The target was a heavy-metal-associated domain-containing protein from Flavobacteriaceae, or possibly one domain of it.

Target sequence: MELISENVIPGNHGKIFATNAENKEQLEHIKKLVLEVPGIQHVEIKHETYPREFIVYTTTLVSIIEIEKAVNRTGLNAIPKTTFVL

Starting nanobody, numbered sequentially along the chain: QVQLVETGGGLVQAGGSLRLSCAASGRLSSLKAVAWFRQAPGTEREFVALIIGENFIFYADSVKGRFVISRDNDKNMAYLQMNSLKSEDTAIYYCGALRTLYVSDMRNPSNYDYWGQGTQVTVSS

All structures and binding effects here were predicted rather than measured, and they may be mistaken.

The first trial, K32Q+F56M, was predicted to boost binding over the starting design. In the binder's CDR2, F56 had rested against target A18, T19, N77, A78 and I79. M56 kept all of these and added N20, perhaps because a flexible methionine could follow this surface more closely than a rigid ring. Binder Y102 also gained a hydrogen bond to target T83. Position 32, in CDR1, had no lasting contact before or after, although its contribution could not be separated out. Both mutations were carried forward, making this design the baseline.

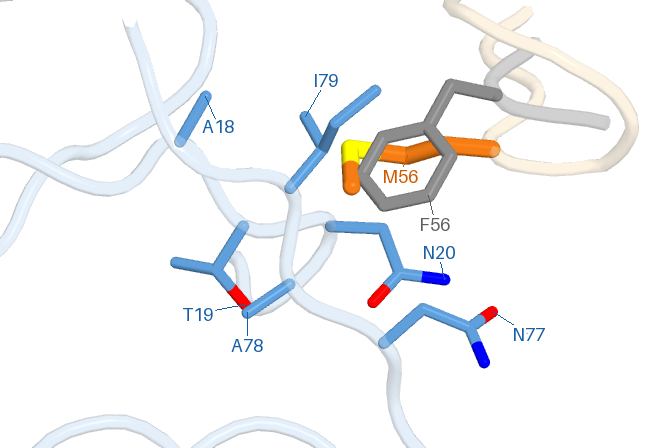
F56M is shown beside target A18, T19, N20, N77, A78 and I79, with the old side chain in gray, the new one in orange and the target in blue. Here and below, any dashes link polar atoms that lie close in one sampled model; the text follows the consensus of the predictions, so the two can differ.

In trial 2, Y102N+S104G was computed to be about neutral, so the baseline stayed. Y102, in CDR3, had both packed against and hydrogen-bonded to target T82 and T83. Asparagine gave up the packing but kept the bonds, suggesting that a polar side chain could serve these threonines without a ring. Binder S104 had formed a backbone-to-backbone hydrogen bond with target Y50, which G104 only grazed.

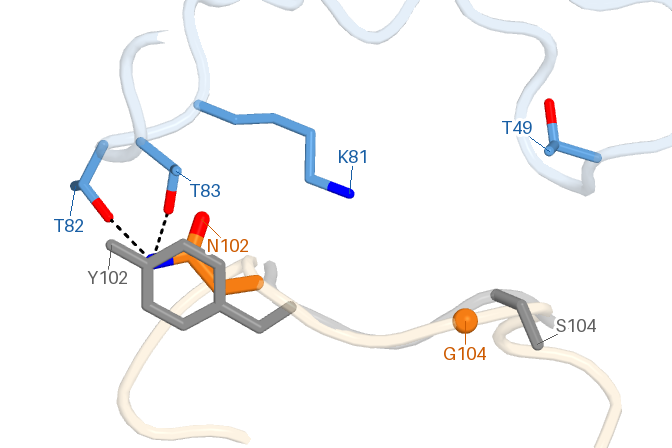
Y102N and S104G are shown with target T49, K81, T82 and T83.

Trial 3 introduced G53T+F58H in CDR2 and was predicted to diminish binding. H58 met the same target residues as F58, namely N20, Y50 and P51, while T53 lost the glycine's faint touch on target I79. Their neighbors rearranged: binder L50 and M56 gained target P51 and binder N55 gained N77, but binder I52 left P51 and M56 left N77 and A78. Either the more polar ring or the added bulk at 53 could have unsettled the loop, and neither was kept.

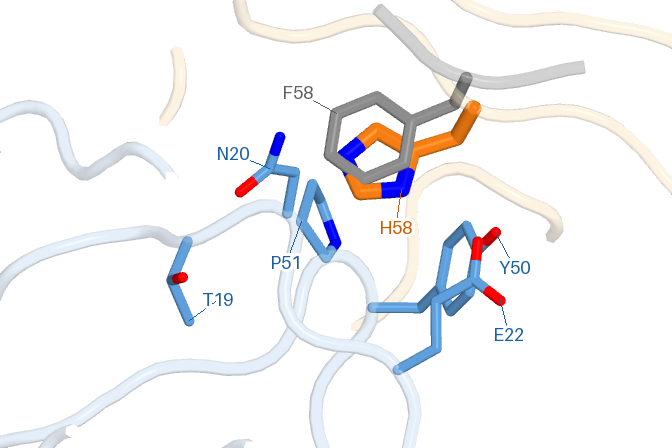
F58H is shown with target T19, N20, E22, Y50 and P51.

L101Y+D105V+R107V, the fourth trial, was computed to be strongly unfavorable and was discarded. In the baseline's CDR3, L101 lay against target K81 and bonded to it through its own backbone, D105 brushed target Y50, and R107 packed against that tyrosine. The variant could not be placed reliably on the target, so there were no new contacts to read and no way to single out one mutation.

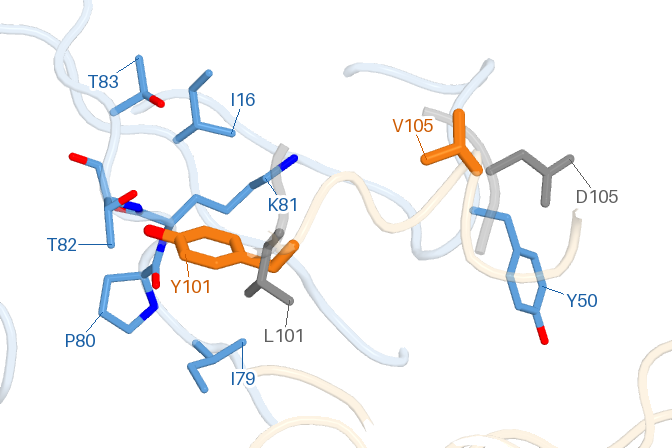
L101Y and D105V are shown near target Y50, K81 and T82, with the variant laid onto the earlier design's pose.

For trial 5, Y102F+R107M, the prediction was greatly diminished binding, and the baseline stood. Phenylalanine removed the hydroxyl from the binder residue facing target T82 and T83, and methionine replaced the arginine lying on target Y50. No dependable binding arrangement emerged. Arginine can lay its flat, charged end against an aromatic ring in a way methionine cannot copy, which offered one possible explanation.

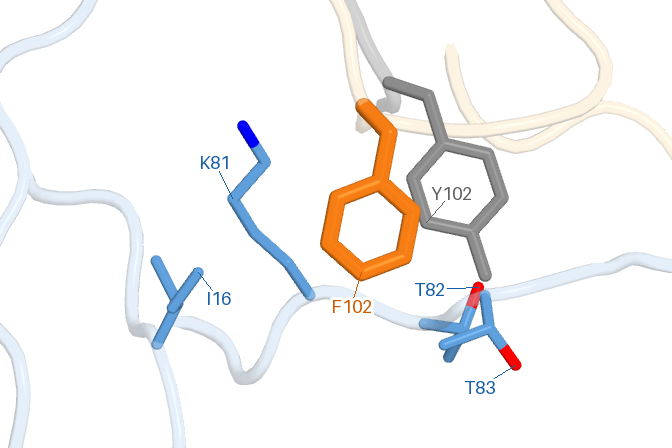
Y102F is shown with target I16, K81, T82 and T83.

Trial 6 combined F58N+T100S+S104G, was computed to be highly unfavorable and was set aside. The binder's position on the target became uncertain. Binder T100 had made no persistent contact, and S104G had been tolerated in trial 2. Suspicion therefore fell on F58N, since a small polar amide would cover target Y50 and P51 less well than a phenyl ring.

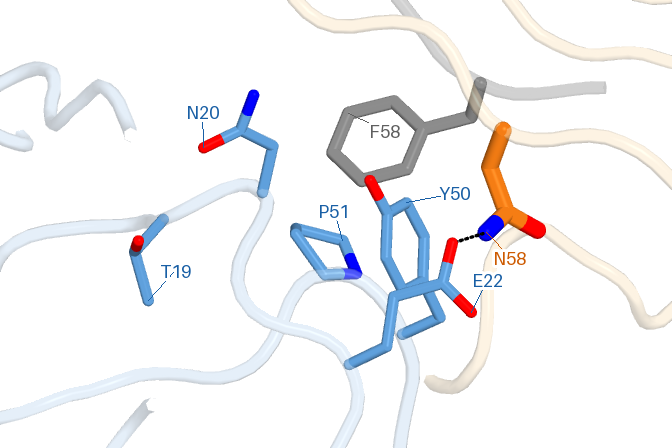
F58N is shown with target T19, N20, E22, Y50 and P51.

In trial 7, Y102S+S104T+D105K was predicted to diminish binding and was not adopted. Binder S102 lost both the packing and the hydrogen bonds at target T82 and T83, and merely skimmed K81. T104 kept the backbone bond to target Y50 and added packing on T49, while K105 lightly touched target E48 and Y50. Serine may have been too short to reach the threonines that asparagine had engaged, though the charge reversal at 105 could also have mattered.

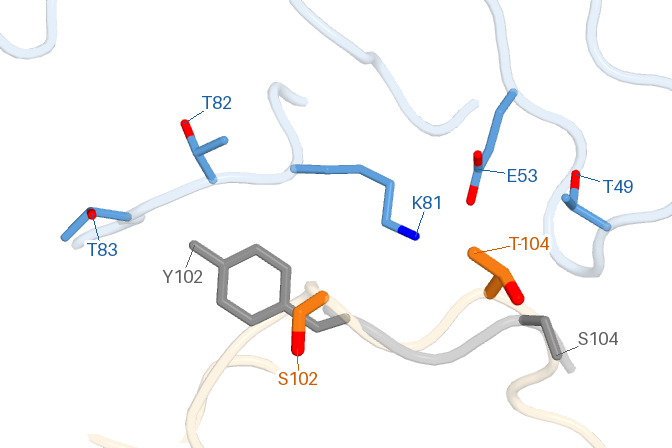
Y102S and S104T are shown with target T49, K81, T82 and T83.

The eighth trial, L50H+F58W+S104T, was computed to be very unfavorable, leaving the baseline in place. The model settled on no convincing complex. Binder L50 had been at the edge of target Y50, with F58 packed on the same loop, so two mutations altered the surface facing it. T104 had preserved its backbone bond in trial 7, which made crowding by tryptophan or the polarity of histidine the likelier trouble.

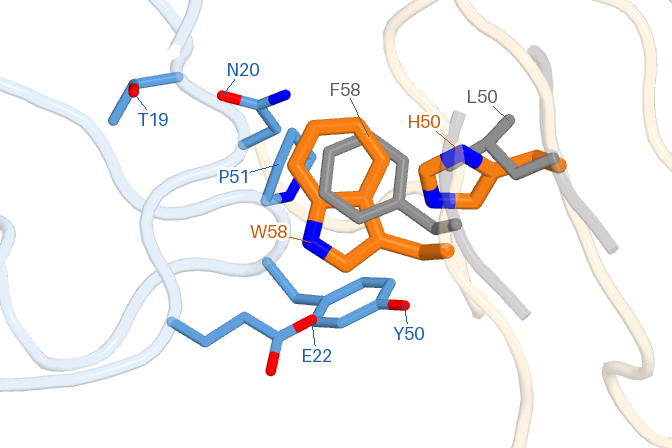
F58W and L50H are shown with target T19, N20, E22, Y50 and P51.

With G53S+I57L+Y102F, trial 9 was predicted to boost binding. Binder F102 gave up the hydrogen bonds to target T82 and T83 but packed against both and against K81, whose hydrocarbon stem, like the threonine methyl groups, can suit a nonpolar ring. Neither S53 nor L57 held a target contact, yet CDR2 shifted: N55 gained target N77, while I52 lost target P51 and M56 lost A78. The credit could not be divided, and all three mutations entered the baseline. Because Y102F was accommodated here, R107M became the likelier cause of the loss in trial 5.

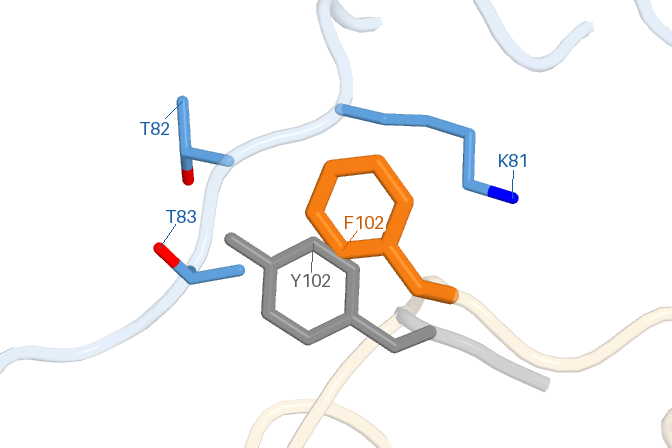
Y102F is shown with target K81, T82 and T83.

Trial 10, Q32I+R107W, was predicted to diminish binding sharply and was dropped. Binder Q32 had no regular partner on the target, whereas R107 packed on target Y50 while sitting near the positive charge of target R52. Tryptophan would have removed that repulsion and offered a large ring, yet no credible complex was found. The arginine apparently supplied something worth more than its electrostatic cost, although an effect of Q32I on CDR1 remained possible.

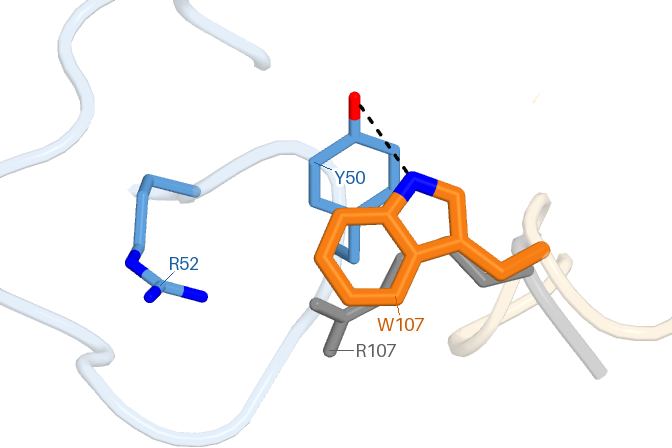
R107W is shown with target Y50 and R52.

In trial 11, S30W+T100L was computed to make little difference, and the baseline was retained. Neither binder position had been in sustained contact. W30, in CDR1, still found no partner, L100 just reached target T82, and binder V103 gained a backbone hydrogen bond to target K81. The added hydrophobic bulk seemed to have too little target surface within reach to be useful.

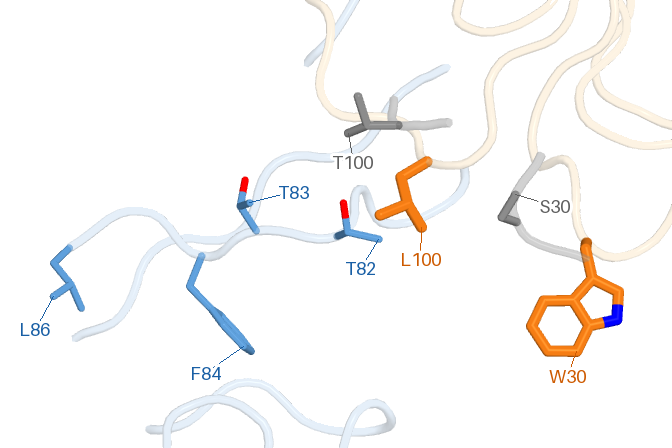
T100L and S30W are shown with target T82, T83, F84 and L86.

L101R+R107I was computed to be severely unfavorable in trial 12 and went no further. The variant had no trustworthy placement on the target. Binder L101 had bonded to target K81 through its backbone, and arginine there might have put a positive charge beside the lysine. Meanwhile, the short, branched isoleucine removed the long side chain that had lain on target Y50. Either change could have been responsible.

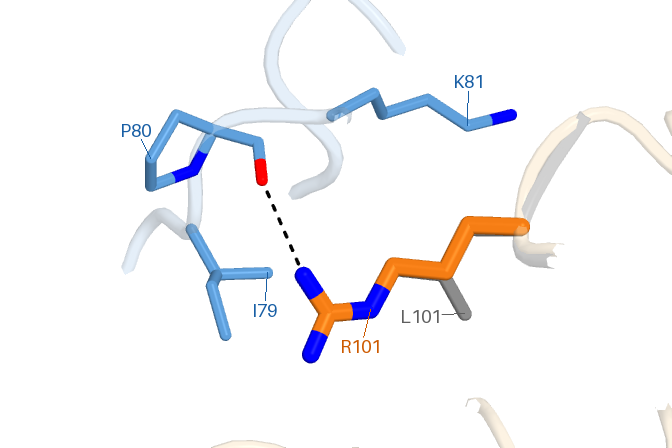
L101R is shown with target I79, P80 and K81.

Trial 13 made S104P+D105E, which was computed to be favorable. Binder P104 kept the backbone-to-backbone hydrogen bond with target Y50, presumably through its carbonyl, since proline has no amide hydrogen to donate. E105, like the aspartate, only brushed Y50, but binder M106 now packed against that tyrosine. Proline may have steadied CDR3 in a suitable shape, though the longer acidic side chain could have helped too. The pair joined the baseline.

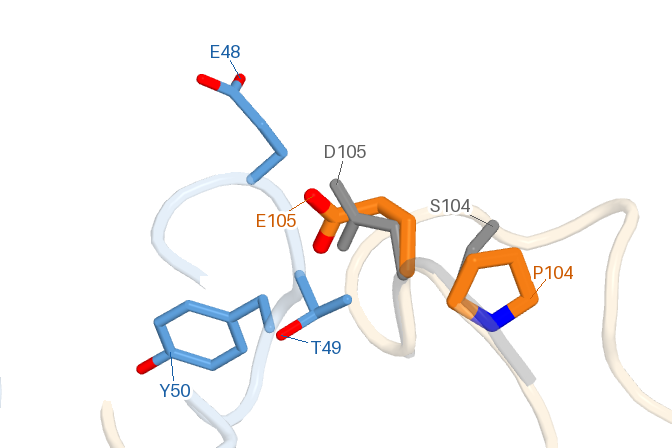
S104P and D105E are shown with target E48, T49 and Y50.

In trial 14, F58L+P104W+R107F was predicted to diminish binding greatly, and none of it was kept. All three binder positions had engaged target Y50: F58 as part of a patch with T19, N20 and P51, P104 through the backbone, and R107 through packing. With all three changed, the model could not locate the binder with confidence, and the individual effects stayed unresolved.

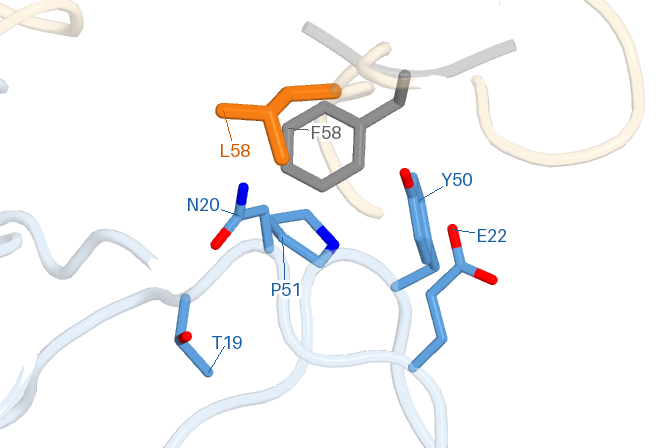
F58L is shown with target T19, N20, E22, Y50 and P51.

Trial 15, F58L+E105Y, was also computed to be strongly unfavorable, so the baseline held. Again no reliable complex formed in the model, this time with binder P104 and R107 intact. Since E105 had only been at the margin of target Y50, the result suggested that leucine could not replace the flat ring of F58. However, every variant that gave up the acidic residue at 105 had fared worse too, so E105Y could not be cleared.

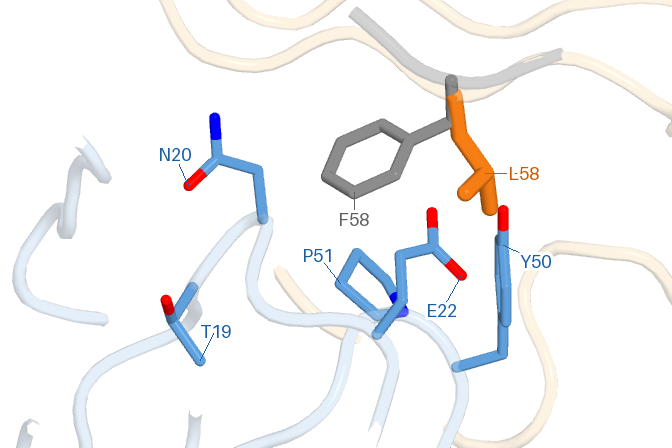
F58L is shown near target T19, N20, Y50 and P51, with the variant laid onto the earlier design's pose.

Diminished binding was predicted for L101F+P104G in trial 16, which was not carried forward. Binder F101 packed on target A18 and K81 but lacked the leucine's backbone bond to K81, which now came from F102. At the same time, F102 lost target T83 and binder F58 lost T19. G104 kept its bond to target Y50. A bulkier residue at 101, or the loss of proline's stiffness, may have shifted CDR3, and the new contacts evidently did not compensate.

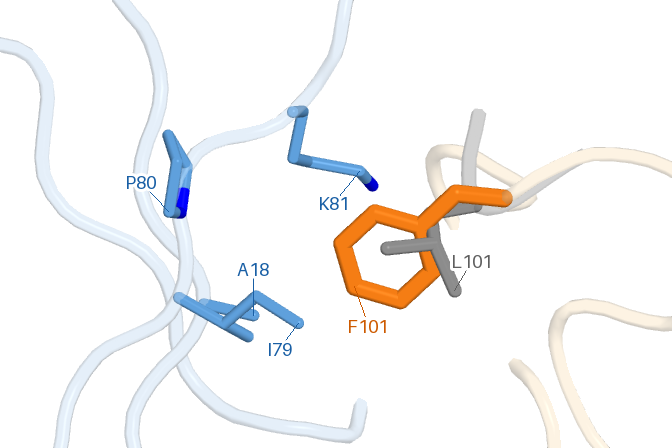
L101F is shown with target A18, I79, P80 and K81.

Trial 17, T100S+F102E, was predicted to leave binding roughly unchanged and did not displace the baseline. Binder E102 traded the ring's packing for hydrogen bonds to target T82 and T83, including one to the T82 backbone. Position 100 remained out of contact. Elsewhere, binder I52 and M56 let go of target I79, and L101 stopped packing on K81. As in trial 2, polar bonds to the threonines appeared to be a workable alternative to a ring.

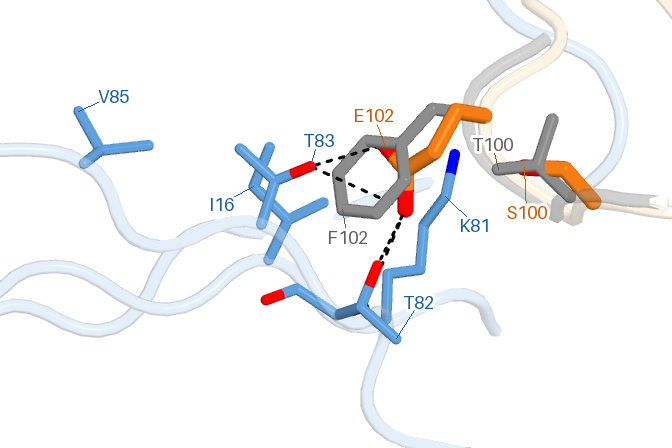
F102E and T100S are shown with target K81, T82, T83 and V85.

In trial 18, F58V+P104S was computed to be markedly unfavorable and was rejected. Binder V58 still touched target N20, Y50 and P51 but no longer T19. Binder M56 gained target P51, both it and N55 lost N77, and L101 lost its packing on K81. S104 maintained the backbone bond to target Y50. Serine had served at 104 in earlier baselines, so the size of the drop pointed mainly to valine being too small to stand in for F58.

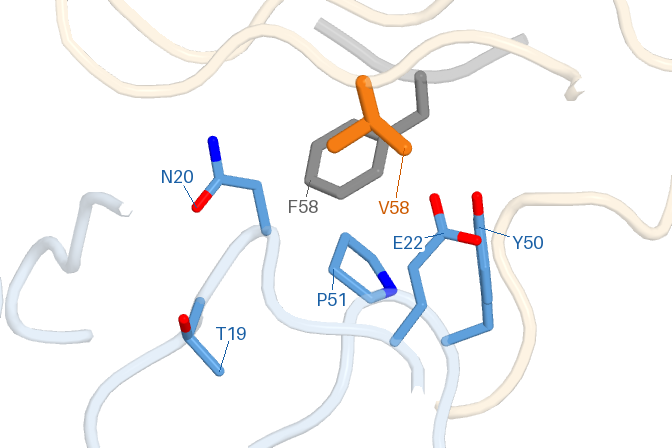
F58V is shown with target T19, N20, E22, Y50 and P51.

The best design overall was that of trial 13, carrying K32Q+G53S+F56M+I57L+Y102F+S104P+D105E. It was predicted to bind far better than the starting nanobody, and its interface was modelled with confidence.

Final sequence: QVQLVETGGGLVQAGGSLRLSCAASGRLSSLQAVAWFRQAPGTEREFVALIISENMLFYADSVKGRFVISRDNDKNMAYLQMNSLKSEDTAIYYCGALRTLFVPEMRNPSNYDYWGQGTQVTVSS

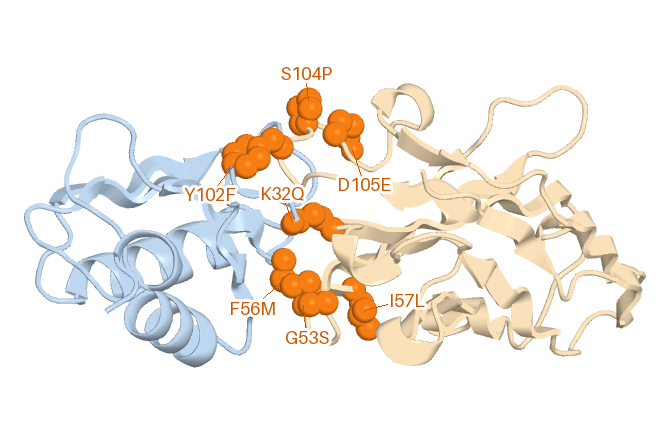
The whole final complex is shown with the target in pale blue, the binder in pale orange and the side chains that differ from the start as orange spheres.

The predictions favored a binder that surrounded the target's Y50 and P51 loop. Binder L50, I52, F58 and M106 packed on P51, while F58, M106 and R107 packed on Y50, and the backbones of P104 and M106 hydrogen-bonded to it. Phenylalanine at 58 and arginine at 107 were the side chains most worth preserving, despite the nearby target R52. Every variant that replaced either fared worse, although each also carried other mutations.

On the neighboring target strands, the predictions favored a flexible, nonpolar methionine at binder position 56, reaching across A18, T19, N77 and I79 with support from binder I52 and N55. At target K81, T82 and T83, they favored leucine at 101 with its backbone bond intact, and at 102 a side chain large enough to engage the threonines, by packing as phenylalanine did or by hydrogen bonding as asparagine and glutamate did. Proline at 104 and glutamate at 105 were favored as a pair. The changes to avoid, on this computed evidence, were replacing F58 or R107, putting an aromatic or positive residue at 101, shrinking 102 to serine, and removing the negative charge at 105.